# A nanobody against T-cadherin, side chain by side chain

Our target is T-cadherin: SILATPILIPENQRPPFPRSVGKVIRSEGTEGAKFRLSGKGVDQDPKGIFRINEISGDVSVTRPLDREAIANYELEVEVTDLSGKIIDGPVRLDISVID

Our starting nanobody: QVQLVESGGGLAKPGGSLRLSCVATGTTGKINAMGWYRQAPGKDRELVAEIFSNGNTIYADSVKGRFTISRDDAKNAVYLQMSDLKSEDTAVYYCNIWSGGKGYSYGSGIDYWGQGTRVTVSS

Computed backbone of the complex, before any changes:
Amino acid sequence: SILATPILIPENQRPPFPRSVGKVIRSEGTEGAKFRLSGKGVDQDPKGIFRINEISGDVSVTRPLDREAIANYELEVEVTDLSGKIIDGPVRLDISVID
Amino acid sequence: QVQLVESGGGLAKPGGSLRLSCVATGTTGKINAMGWYRQAPGKDRELVAEIFSNGNTIYADSVKGRFTISRDDAKNAVYLQMSDLKSEDTAVYYCNIWSGGKGYSYGSGIDYWGQGTRVTVSS
């Protein structure tokens, strides 16, 4: 199973970037498997704001966030085998920009 | 094993230009994003520019209109054309790539970093 605890990020964070903001955990581990992150802010516009380390599950933000532009990111996390077949998830990962 | 080699740094006068290059070797997957970060003395590392595999680009506000990022996927290379240089641009510039395995999504992968190339802008 996948544990994707909601992430809260203050807007206007200062460097350094990329910055770790949370971690997704899989109880079975990731040997022979990879985390995958998707949604608006990742692979849908605006792209590239968030990333997940496919091995560790570490979630990073790549730039300061503007709550007035987008206050909430509703993302999905999946786990795939090495061929790309989904073997766990999807689960929601919610990221909120706070004042 | 992935290695990044930066070049093109050096000394420049205000208003001058430099072109930074970074070549990645040993990659085993698609390079989703390539970029440049910088760290000025006494400051934290900050994003300068990033270019994605679909051609989209991101620039820090402080460099918009002066710096241009580009990539050459045949060489696994990323470039930063720096124009109208200012003393505030003085920093060590680091190349970064975000890379993962075949068929994975845009937001999944592993970071790789170069050793840095120094840029100094002084009169």

The site spans target strand residues Lys34 to Leu37 and Phe50 to Asn53, plus nearby loops. Numbering runs sequentially along each chain, without an antibody scheme. Every structure and binding effect here is inferred by computation, not observed. The starting nanobody has no reliable pose, and each mutant is compared with the incumbent, the best design so far.

## The basic residues and the target strand

Bearing Asn54Asp + Lys102Asp, the binder is predicted to bind more strongly. A pose emerges, with Asp54 in CDR2 salt-bridged to target Lys47, and Asp102 in CDR3 to target Arg36. Acids plausibly suit these basic neighbours better than an amide and a lysine. This mutant becomes the incumbent.

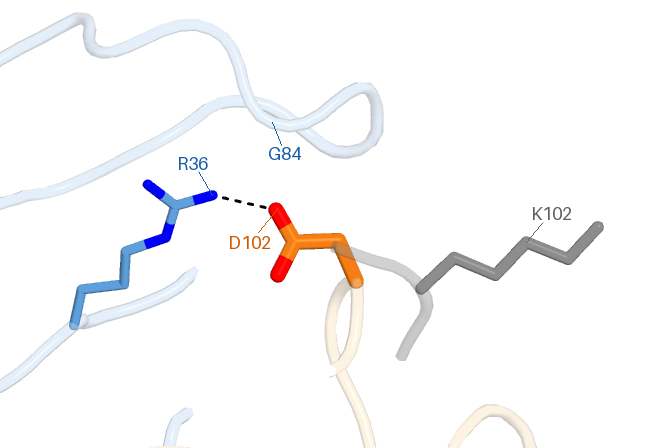
Lys102Asp near target Arg36 and Gly84, with the old side chain gray, the new one orange and target residues blue. Here and below, any dashes link polar atoms that lie close in one sampled model; the discussion ignores those that don't recur across predictions.

According to the prediction, Gly109Ala + Ile110Arg makes the binder far worse at holding the target. In the incumbent's CDR3, Gly109 hydrogen-bonds backbone to backbone with target Ile52 and Glu54, while Ile110 rests against Glu54 and Ile55. The mutant cannot be placed reliably, perhaps because so close a fit tolerates neither an added methyl nor a long, charged side chain.

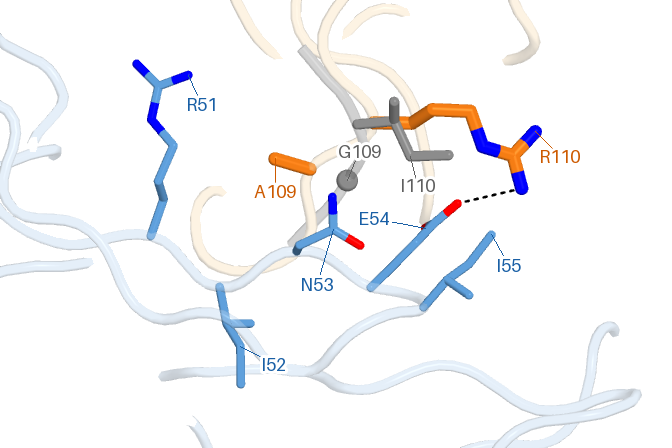
Gly109Ala + Ile110Arg beside target residues Arg51 to Ile55.

Next is Asn56Phe + Gly109Pro. Predicted verdict: a loss, with no dependable pose. Asn56 in CDR2 only grazes target Lys47, so I suspect the proline, which lacks the amide hydrogen that glycine can offer for backbone pairing.

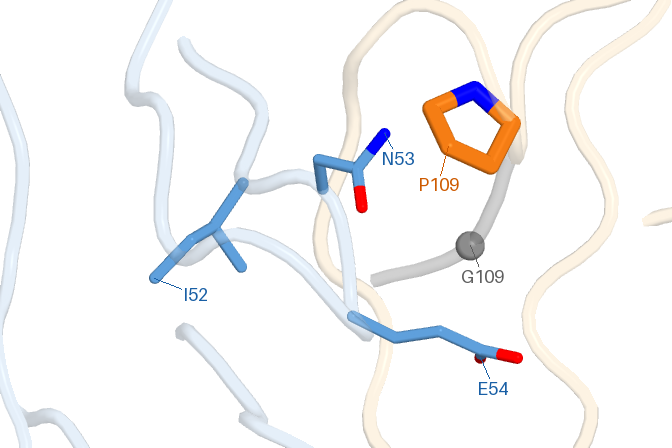
Gly109Pro laid onto the incumbent's pose, near target Ile52, Asn53 and Glu54.

With Tyr106Phe + Gly109Ser, modelled binding is much weaker and the pose uncertain. Tyr106 in CDR3 lies against target Val42, Asp43 and Lys47, hydrogen-bonding to the last. Phenylalanine lacks its hydroxyl, but Gly109 is again replaced, and either could matter.

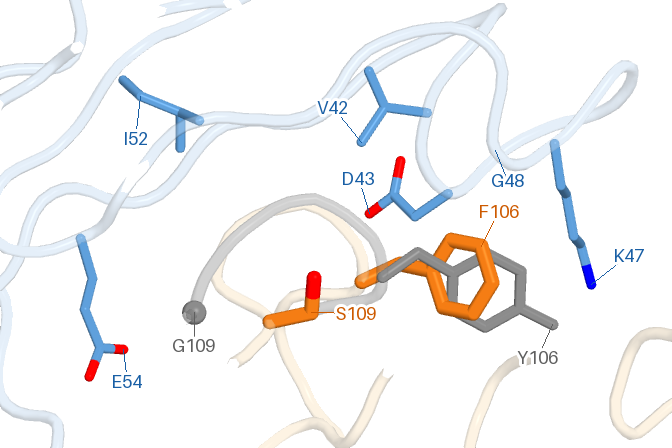
Tyr106Phe + Gly109Ser with target Val42, Asp43, Lys47, Ile52 and Glu54.

## Around target Arg63 and Arg51

The prediction has Ile58Ser + Tyr106Val holding the target better. In CDR2, Ser58 hydrogen-bonds to target Arg63, which isoleucine only leaned on. Val106 retains just the Asp43 contact, so the tyrosine's hydrogen bond appears dispensable. Elsewhere, binder Phe52 meets target Lys47 and Ser105 meets Arg36, while Trp98 leaves Asn53. We keep both changes.

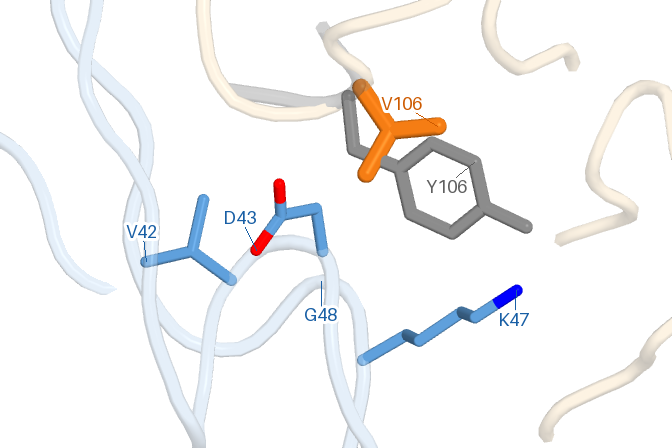
Tyr106Val among target Val42, Asp43, Lys47 and Gly48.

Now Trp98Phe + Asp111Asn, both in CDR3. Computed verdict: a large gain, and a new incumbent. Tryptophan touches target Arg51 and Ile52, phenylalanine only Arg51, and Asn111 hydrogen-bonds to Arg51 where aspartate made a salt bridge. Binder Leu47 gains contact with target Arg63, while Ser105 loses a hydrogen bond to the target's Leu37 backbone. These contacts do not readily explain so large a gain; the smaller ring may simply seat better.

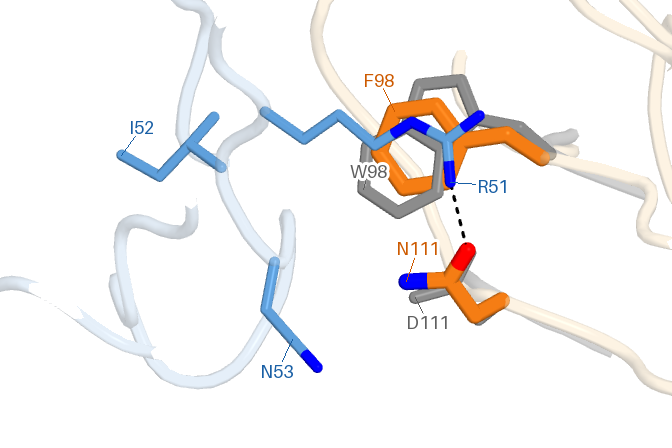
Trp98Phe + Asp111Asn beside target Arg51, Ile52 and Asn53.

Carrying Asn56Ser + Phe98Trp, the binder is expected to bind less strongly. Position 56 trades a hydrogen bond to target Asp45 for one to Lys47. Trp98 regains target Ile52, and binder Ile110 picks up Ile55. More contact evidently need not mean a better fit.

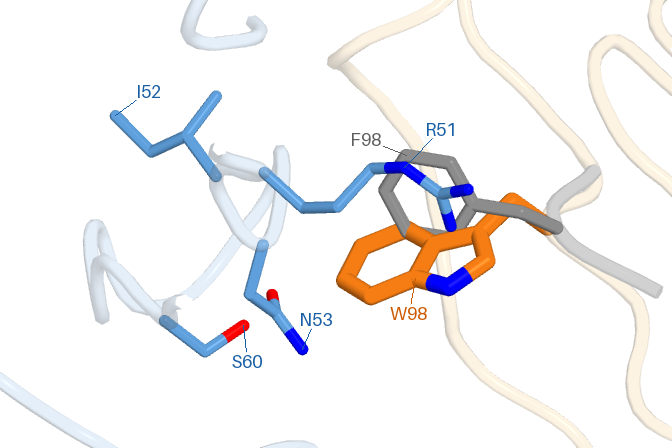
Phe98Trp near target Arg51, Ile52, Asn53 and Ser60.

In the model, Phe98Val + Ser105Gly leaves the binder far worse at holding on, with no settled pose. The ring against target Arg51 and the serine against Arg36 both go. Valine may cover the arginine poorly, and glycine may loosen CDR3.

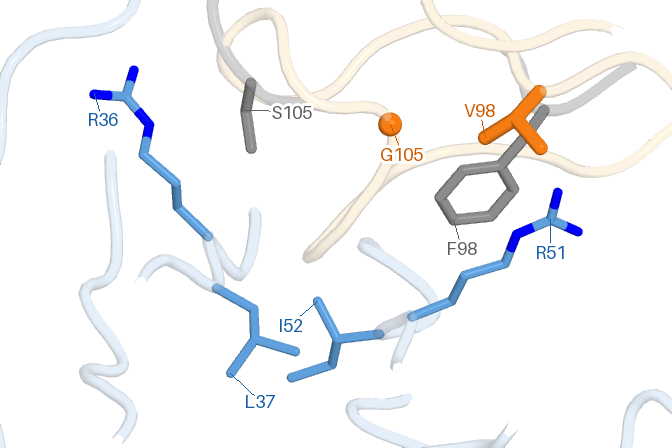
Phe98Val + Ser105Gly laid onto the incumbent's pose, near target Arg36, Leu37, Arg51 and Ile52.

## Around target Lys47 and Arg36

Take Asp54Phe + Gly107Leu. Predicted verdict: a large loss, and no trustworthy pose. Phenylalanine cannot replace the salt bridge to target Lys47. Leucine, meanwhile, adds bulk where Gly107 in CDR3 pairs with the backbone of target Ile52.

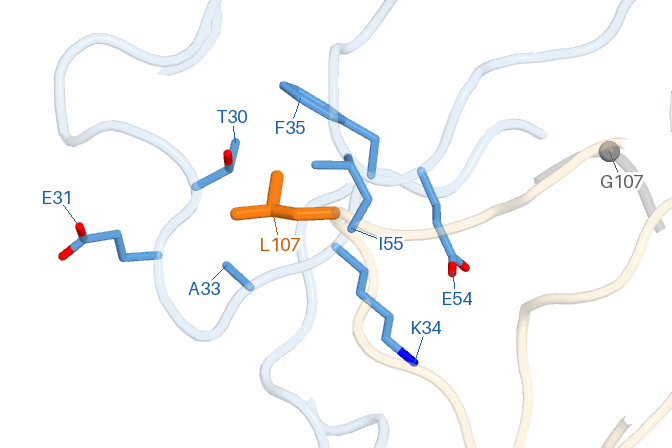
Gly107Leu laid onto the incumbent's pose, near target Lys34, Phe35, Glu54 and Ile55.

Bearing Phe52Leu + Ser105Asp, the binder has stronger predicted binding. In CDR2, Leu52 keeps phenylalanine's contact with target Lys47 but gives up Gly48. Asp105 lies against target Arg36, as serine did, and adds a salt bridge. That charge pair is a plausible contributor, though the changes come together. Both are carried forward.

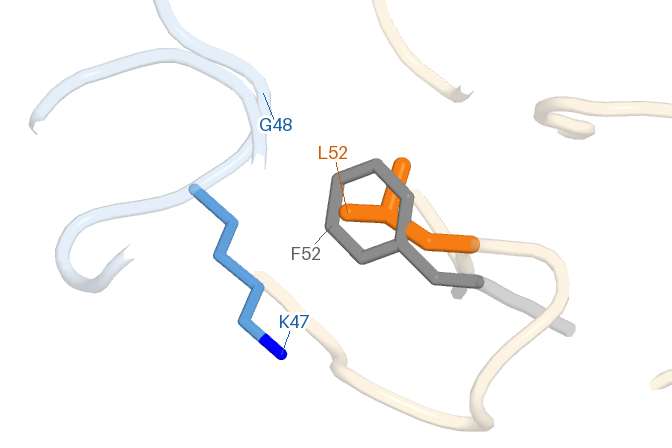
Phe52Leu beside target Lys47 and Gly48.

## The side chains facing target Arg51

According to the prediction, Phe98Trp + Ile110Met greatly weakens the binder's hold. Methionine keeps isoleucine's partners, target Glu54 and Ile55, and tryptophan adds target Ile52. But binder Asn96 and Asn111 both lose their hydrogen bonds to Arg51, suggesting that the larger ring disturbs this polar arrangement.

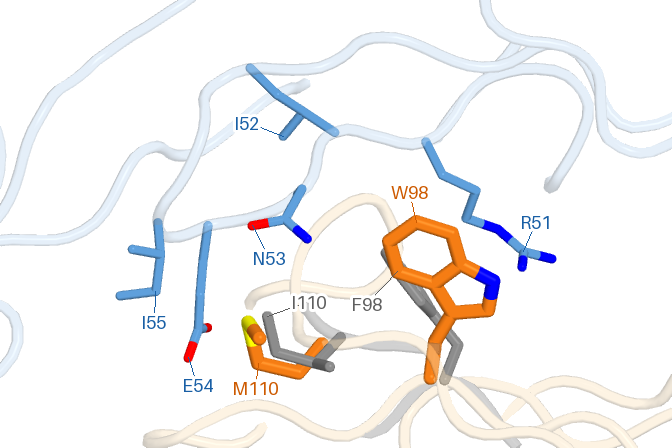
Phe98Trp + Ile110Met along target residues Arg51 to Ile55.

Then Leu52Ile + Phe98Trp. Computed verdict: a large loss. The binder's isoleucine still touches target Lys47, and Trp98 again reaches target Ile52. The same asparagine bonds to Arg51 disappear, which points toward the shared tryptophan.

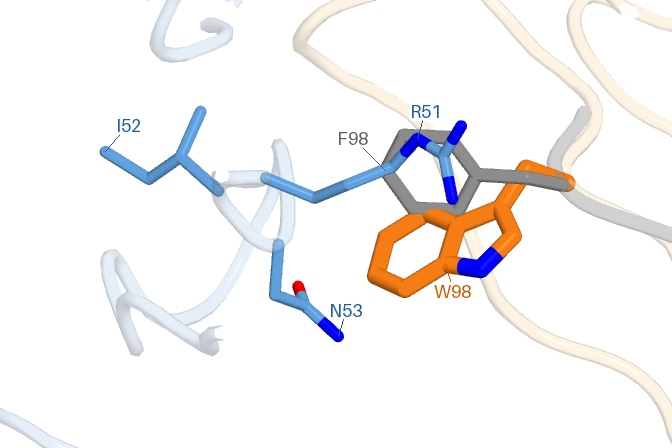
Phe98Trp against target Arg51, Ile52 and Asn53.

With Leu52Phe + Asn111Arg, expected binding is much weaker and the pose is undetermined. Earlier incumbents accommodate Phe52 against target Lys47, where leucine now sits. The likelier trouble is Arg111, which puts a positive charge where asparagine hydrogen-bonds to target Arg51.

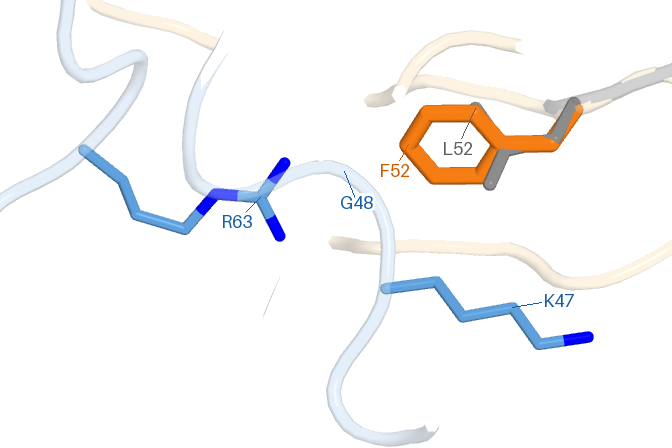
Leu52Phe laid onto the incumbent's pose, near target Lys47, Gly48 and Arg63.

## The CDR3 backbone and its neighbours

The model finds that Ser58Glu + Gly107Tyr makes the binder far worse at holding the target, leaving no clear pose. Glutamate might suit target Arg63 in charge, but is longer than the hydrogen-bonding serine. Tyrosine may crowd the backbone pairing with target Ile52.

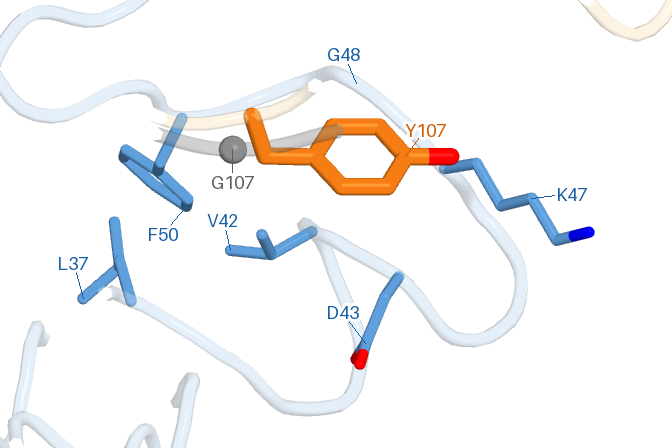
Gly107Tyr near target Leu37, Val42, Asp43, Lys47 and Phe50.

Consider Phe98Met + Gly107Ser. Predicted verdict: a large loss, without a credible pose. Methionine offers target Arg51 no flat face, and even serine may be too much where Gly107 meets target Ile52.

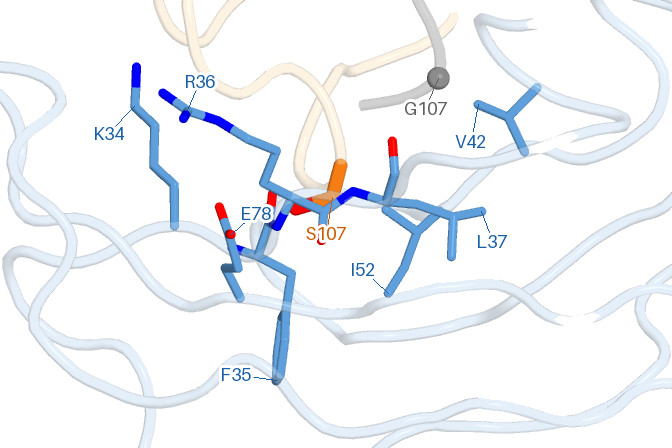
Gly107Ser laid onto the incumbent's pose, near target Phe35, Arg36, Leu37 and Ile52.

Bearing Phe98Ile + Gly107Ile, the binder is computed to bind far less strongly, and again cannot be placed. Branched side chains replace both the ring on target Arg51 and the glycine against Ile52. We cannot divide the blame.

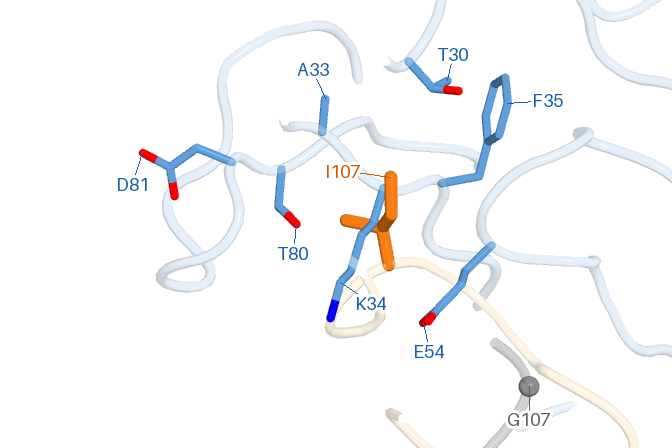
Gly107Ile laid onto the incumbent's pose, near target Lys34, Phe35 and Glu54.

By prediction, Leu52Phe + Phe98Trp makes the binder's hold much poorer. Phe52 regains target Gly48 and Trp98 regains target Ile52, but binder Asn56 leaves Lys47 and Ser108 loses its hydrogen bond to the target's Leu37 backbone. No loss of the asparagine bonds to Arg51 appears here, so that cannot be the whole story for tryptophan.

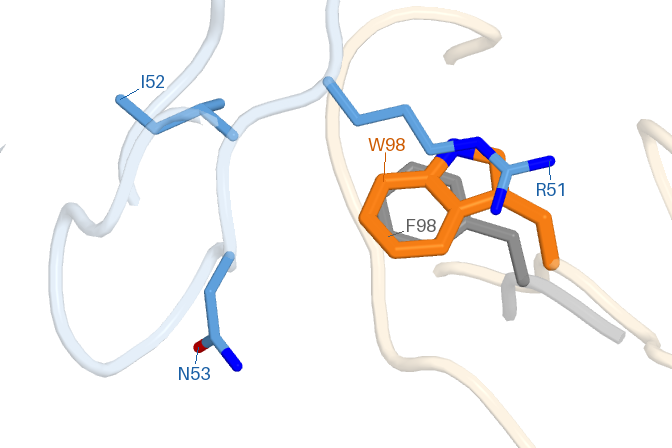
Phe98Trp alongside target Arg51, Ile52 and Asn53.

## What T-cadherin asks of a binder

The best design carries Phe52Leu + Asn54Asp + Ile58Ser + Trp98Phe + Lys102Asp + Ser105Asp + Tyr106Val + Asp111Asn. It is predicted to bind far better than the start, with a confidently modelled interface.

Its sequence: QVQLVESGGGLAKPGGSLRLSCVATGTTGKINAMGWYRQAPGKDRELVAEILSDGNTSYADSVKGRFTISRDDAKNAVYLQMSDLKSEDTAVYYCNIFSGGDGYDVGSGINYWGQGTRVTVSS

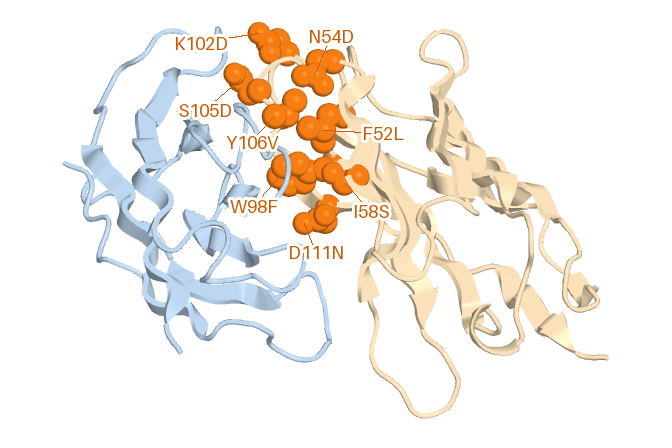
The final complex, with the target pale blue, the binder pale orange and side chains that differ from the start as orange spheres.

The predictions favor acidic and polar partners for the target's basic residues: Asp54 for Lys47, Asp105 for Arg36, Ser58 for Arg63, and the unchanged Glu50 for both Arg51 and Arg63. Asp102 is retained, although its early salt bridge is absent from the final interface. Around target Arg51, they favor Phe98 with neutral hydrogen bonds from Asn96 and Asn111.

They also favor glycines at binder positions 107 and 109, pairing with the target backbone at Ile52 and Glu54, and modest hydrophobic side chains at 52, 106 and 110. The framework contributes too: Tyr37, Asp44, Arg45 and Trp113 meet the target's Pro15 to Pro18 loop, though none is varied here.

Since every change comes paired, the cautions are inferences. The predictions argue against replacing either glycine, putting arginine at 110 or 111, or exchanging Phe98 for tryptophan or a non-aromatic side chain.